Substitutions in a minibinder designed against a Xanthomonas STAS-like domain-containing protein

Target, a STAS-like domain-containing protein from Xanthomonas: MLTQTMKSTMFNVAKSFSRFPGGRRKDHGQFSGEEFRNKVTIPLLDSYDHVTFDLSGTVGYSSGFLDEAFGEIGKILGISEAKRRVTILAQDDPEAVETVWLRISEASAESR

Starting binder: SALKELKDKVIVLYVNSPKTFDSTVEFMKKEGFSKELTKEFDEKSSRFIQALSILLYKIEKALN

Predicted structure:
Amino acid sequence: MLTQTMKSTMFNVAKSFSRFPGGRRKDHGQFSGEEFRNKVTIPLLDSYDHVTFDLSGTVGYSSGFLDEAFGEIGKILGISEAKRRVTILAQDDPEAVETVWLRISEASAESR
Amino acid sequence: SALKELKDKVIVLYVNSPKTFDSTVEFMKKEGFSKELTKEFDEKSSRFIQALSILLYKIEKALN
């Protein structure tokens, strides 16, 4: 039986993107959720079998940022595949993790 | 320094505004405000957070 090697990576938002993530859109500004989706979320999912997004170390997140940055995962993969391929970590911020998964779930349902 | 004090004040706004905006959206939904007005509020709230994010980046860069 052939064993397939899983290609995995981790991305830390605070260290590699911004300590102060912005809002929803890249409307003349940096560090938006839209920017994160286009530069990080989608390219990493295209290149790796599993991606861990570490949300630790920022000052905070808006719901608009999380929705734009991560919600489209639900449209691309659907909720079951998203849970298999994506891990969300946030030290001392379980609400951010819950928000991300809620948005992924909502986006998955909307794409039906 | 005054710049550091400004950073601390803007951080307070940045940290606290999302909770206020989210609870306001939930209030609007509960009270039956139109989807259009609720979306407009959410959009404006997001632009406000974006502006604070950019401001904090610039302040932090100036401090370093």

All structures and binding outcomes described here were predicted by computation, and none was measured.

The first mutant carried I59M, in binder helix 2, where I59 made no steady contact with the target. The substitution greatly weakened predicted affinity, and no reliable complex could be modelled. The contacts did not explain this loss. The starting design remained the baseline, the best design so far.

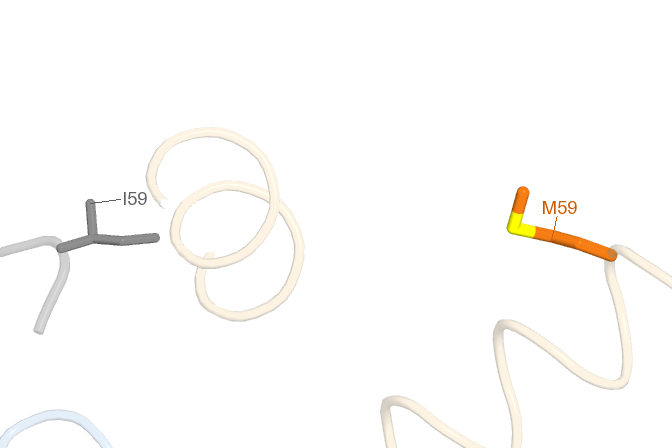
Binder substitution I59M laid onto the starting pose, with the old side chain gray and the new one orange; target residues, blue in close-ups, are too distant to be drawn here. The close-ups each come from a single predicted structure, whose polar contacts are dashed; the text follows the consensus of the predictions, so the two can differ.

E43D and I49L were combined in helix 2, where E43 formed a salt bridge with target R25 and I49 rested against target S62. Predicted affinity after the pair was sharply reduced, and the baseline was kept. The binder's placement became uncertain. The shorter aspartate may have fallen short of R25, or leucine's different branching may have fitted poorly.

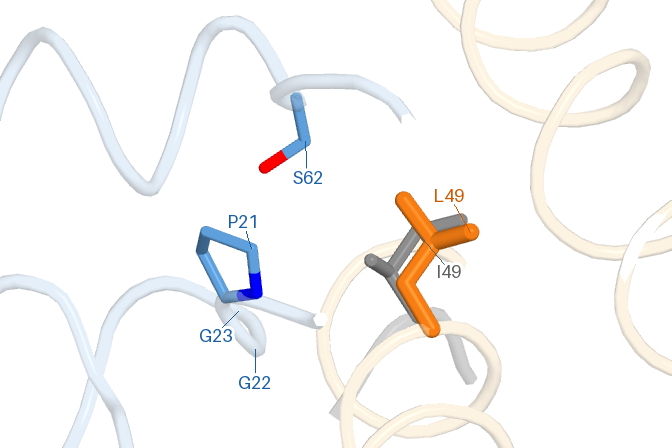
Binder substitution I49L with target P21, G22, G23 and S62.

K7H and Y14F both lay in helix 1. K7 sat near the like-charged target R19, while Y14 contacted target F20, V59 and G60 and hydrogen-bonded to the P21 and G60 backbone. Modelled binding was impaired, and neither substitution was retained. H7 only grazed F20, and F14 kept F20 and V59, which binder I11 now also touched. Removing the tyrosine hydroxyl eliminated its backbone bonds, a plausible cause, although H7 may have contributed.

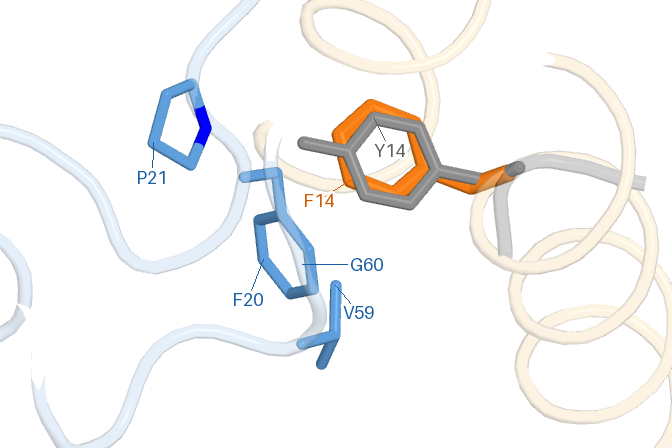
Binder substitution Y14F with target F20, P21, V59 and G60.

Y14F was next paired with L56F, in helix 2, so that both substitutions altered residues lying against target F20. Together they gave a severely compromised predicted affinity and were discarded. No dependable pose emerged. A bulkier ring at 56 may have crowded F20, compounding the loss of the hydroxyl.

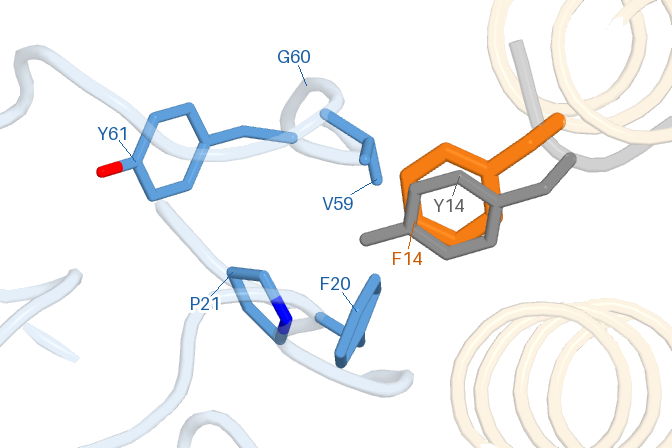
Binder substitution Y14F with target F20, P21, V59, G60 and Y61.

Another mutant combined P18K, at a helix 1 proline touching target S62, with L56N, at the leucine against F20. By prediction, it bound far worse than the baseline, which stood. The complex could not be modelled with confidence. Both substitutions put polar groups in place of nonpolar contacts, and either could have been responsible.

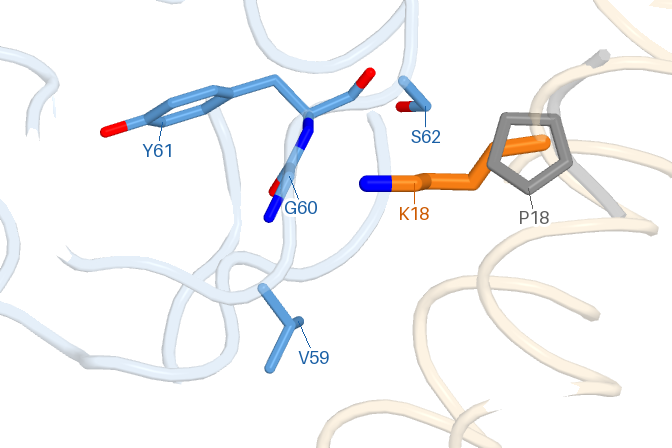
Binder substitution P18K with target V59, G60, Y61 and S62.

K7F and R47K replaced basic residues that lay near target arginines, K7 by R19 and R47 by R25. Compared with the baseline, this mutant showed a gain in predicted affinity, and it became the new baseline. F7 packed against F20, and K47 against target H28. Binder I11 also met F20 and V59, and binder S46 leaned on target R24. Relief of charge repulsion and added nonpolar contact probably helped, though neither substitution was tested alone.

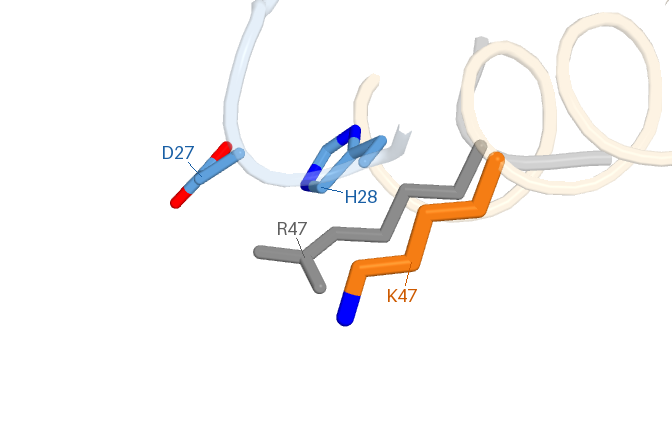
Binder substitution R47K with target D27 and H28.

P18M was made singly, at the proline beside target S62. It improved predicted affinity and was carried forward. M18 extended across target G60, Y61 and S62, and binder I49 gained contact with target G22, while I11 lost its contacts and Y14 its bond to G60. The long, flexible, nonpolar side chain apparently covered this loop well enough to outweigh those losses. Removing a proline may also have favored the helix.

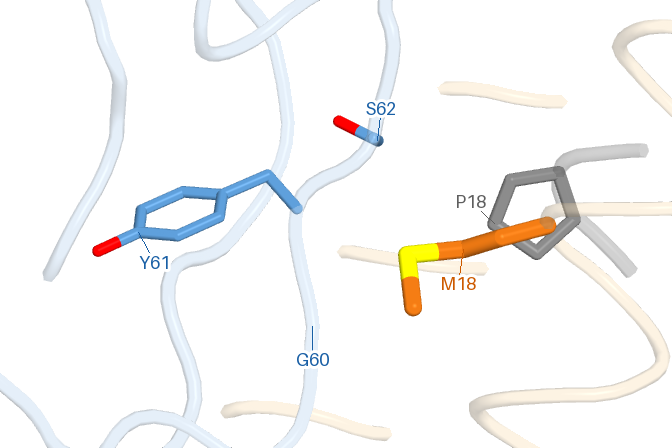
Binder substitution P18M with target G60, Y61 and S62.

S53A and L56R changed helix 2 residues facing target F20, with S53 hydrogen-bonded to its backbone and L56 packed against it. Computed affinity fell steeply, and the baseline was unchanged. No credible binding arrangement was found. Alanine could not supply the side-chain hydrogen bond, and arginine would have brought positive charge to a nonpolar site next to target R19. Either might account for the result.

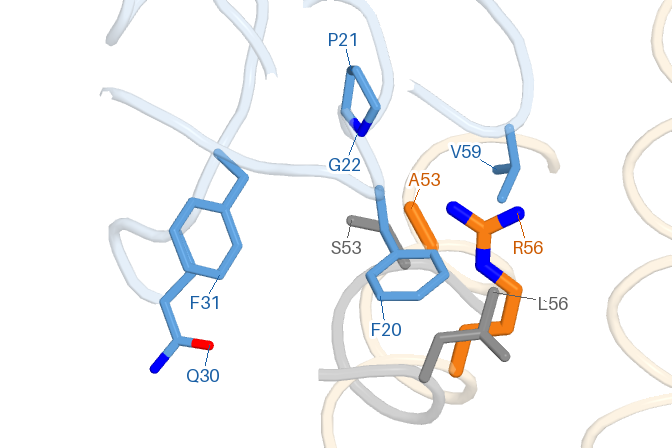
Binder substitutions S53A and L56R with target F20, P21, G22, Q30, F31 and V59.

Q50S was introduced with N64Q. In helix 2, Q50 bonded to the backbone of target G23 and Q30 and touched H28 and G29, whereas the terminal N64 had no lasting target contact. Modelled binding was improved, and both substitutions entered the baseline. S50 kept the G23 bond and the H28 contact, and binder E43 and S46 gained hydrogen bonds to H28. The smaller residue may have let H28 settle against the helix. Q64 stayed off the interface, but an indirect contribution could not be excluded.

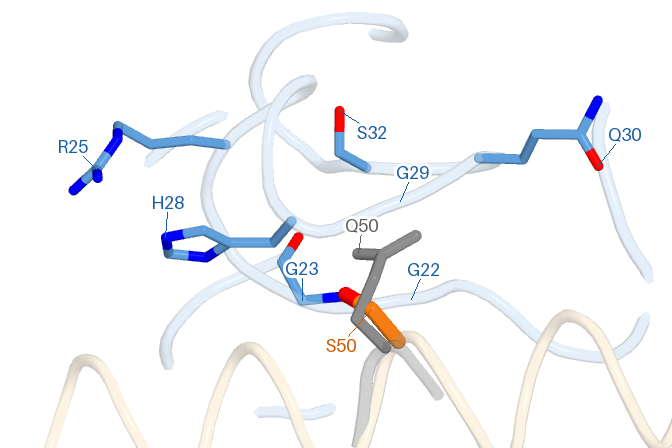
Binder substitution Q50S with target G22, G23, R25, H28, G29, Q30 and S32.

S53T added a methyl group to the serine bonded to the target F20 backbone. It gave a predicted affinity that was essentially conserved, and it was not adopted. T53 bonded to the F20 and P21 backbone and touched F20, G22 and F31. Binder Y57 gained hydrogen bonds to target S18 and R19 and contact with F20, while binder E60 no longer packed against R19. The site evidently accommodated either small hydroxyl residue, and the additional contacts brought no clear benefit.

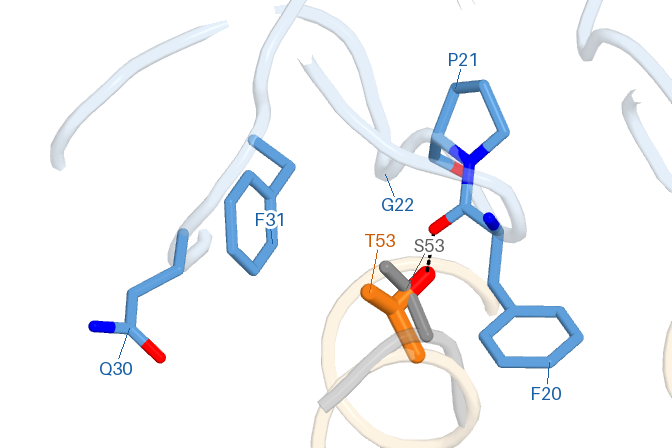
Binder substitution S53T with target F20, P21, G22, Q30 and F31.

E60A shortened a residue near the end of helix 2 that contacted target R19 and F20 and formed a salt bridge with R19. The mutant was expected to bind about as well as the baseline, which was retained. A60 touched only F20. The salt bridge therefore seemed dispensable, perhaps because water competed for it at the edge of the interface.

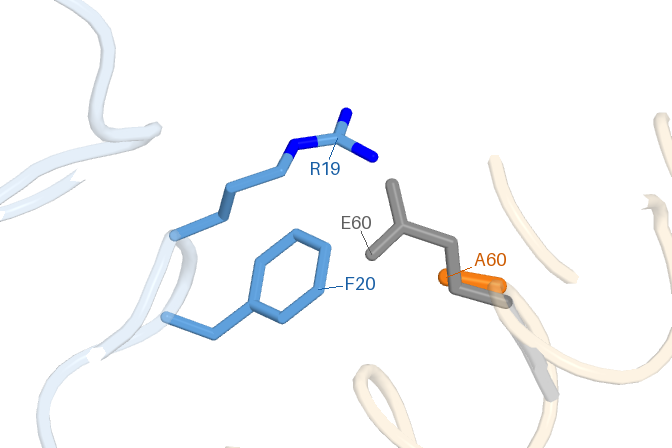
Binder substitution E60A with target R19 and F20.

I49V, at the isoleucine against target G22, was combined with E60F, at the same salt-bridging glutamate. Relative to the baseline, predicted affinity showed little change, and neither was kept. V49 still met G22, F60 lay against R19 and F20, and binder I11 regained F20. This again suggested that position 60 did not need a charge, although offsetting effects were possible.

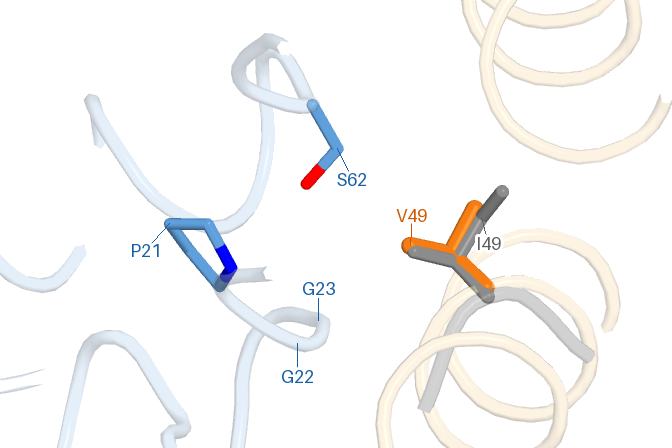
Binder substitution I49V with target P21, G22, G23 and S62.

S50T and Y57V altered the serine engaging target G23 and H28 and the helix 2 tyrosine resting on target F31. The pair weakened predicted affinity and was set aside. T50 preserved the serine's interactions and added G29, V57 still reached F31, and binder S53 gained packing with F20. With the partners retained, the cause was unclear. Valine may have covered F31 less fully, or two new β-branched residues may have destabilized the helix.

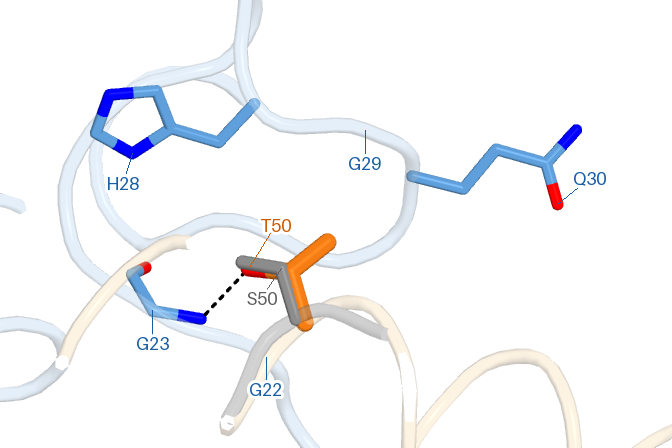
Binder substitution S50T with target G22, G23, H28, G29 and Q30.

Y14F was then combined with L56K. In this baseline, Y14 touched target F20 and V59 and bonded to the P21 backbone, and L56 lay against F20. Computed affinity was drastically reduced, so the baseline stood. The binder could not be placed reliably. As in the earlier mutants at these positions, the missing hydroxyl or a poorer match to F20 could have been at fault.

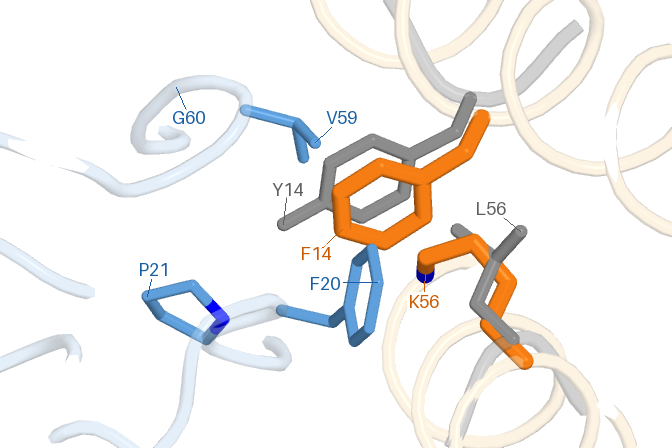
Binder substitutions Y14F and L56K with target F20, P21, V59 and G60.

K47N and S50D replaced residues touching target H28, with S50 also bonded to the G23 backbone. Predicted binding was impaired, and the pair was not carried forward. N47 made no persistent contact. D50 kept the G23 bond but touched G22 instead of H28, and binder E43 and S46 lost their bonds to H28. Disengagement of this histidine was the likely cause.

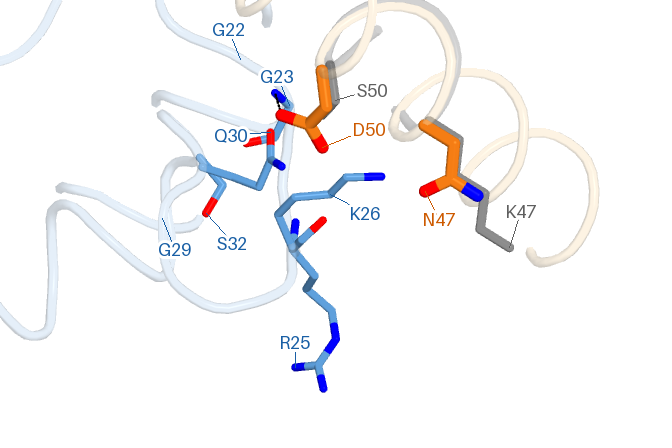
Binder substitutions S50D and K47N with target G22, G23, R25, K26, G29, Q30 and S32.

E43A and S46G removed side chains that hydrogen-bonded to target H28. E43 also paired with R25, and S46 bonded to the R24 backbone. The resulting predicted affinity was compromised, and the baseline was kept. A43 only brushed H28, and G46 scarcely reached G23 and H28, although binder S53 gained packing with F20. Loss of the polar network probably explained the decline, and glycine may also have loosened the helix.

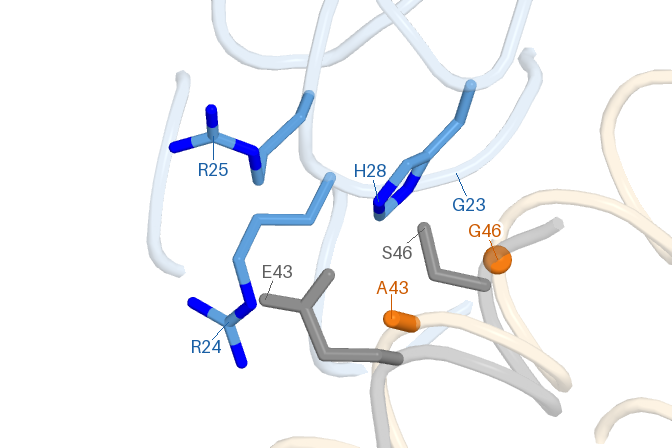
Binder substitutions S46G and E43A with target G23, R24, R25 and H28.

The best design overall carried K7F, P18M, R47K, Q50S and N64Q. It was predicted to bind far better than the starting design, with a confidently modelled interface.

Final binder: SALKELFDKVIVLYVNSMKTFDSTVEFMKKEGFSKELTKEFDEKSSKFISALSILLYKIEKALQ

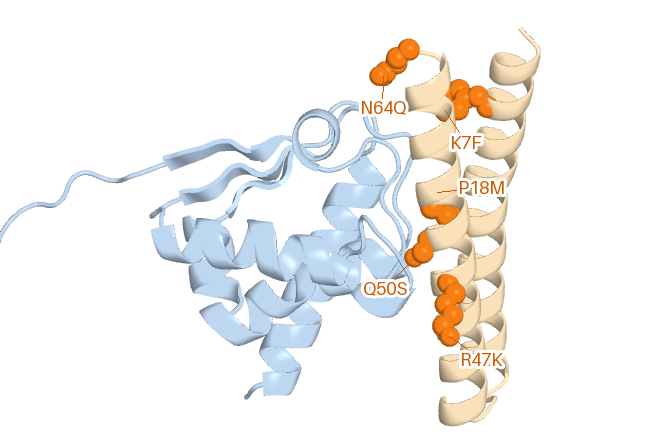
The final complex, with the target pale blue, the binder pale orange and side chains that differ from the start shown as orange spheres.

Overall, the predictions favored nonpolar packing around target F20, supplied by binder F7, Y14 and L56, with M18 across target G60 to S62 and Y57 on target F31. They also favored hydroxyl side chains directed at the target's loop backbone, namely Y14, S46, S50 and serine or threonine at 53. Target H28 was best engaged by binder E43, S46, K47 and S50 together. Binder D42 and E43 complemented target R24 and R25, and binder D22 bonded to target S63, although D22 and D42 were never varied. Position 60 tolerated both small and aromatic residues.

The predictions argued against removing the Y14 hydroxyl, replacing L56 with aromatic, polar or charged residues, shortening E43 or Y57, and disturbing the H28 network, though all of this evidence came from paired substitutions. They also disfavored methionine at 59, despite the original isoleucine having no steady contact with the target.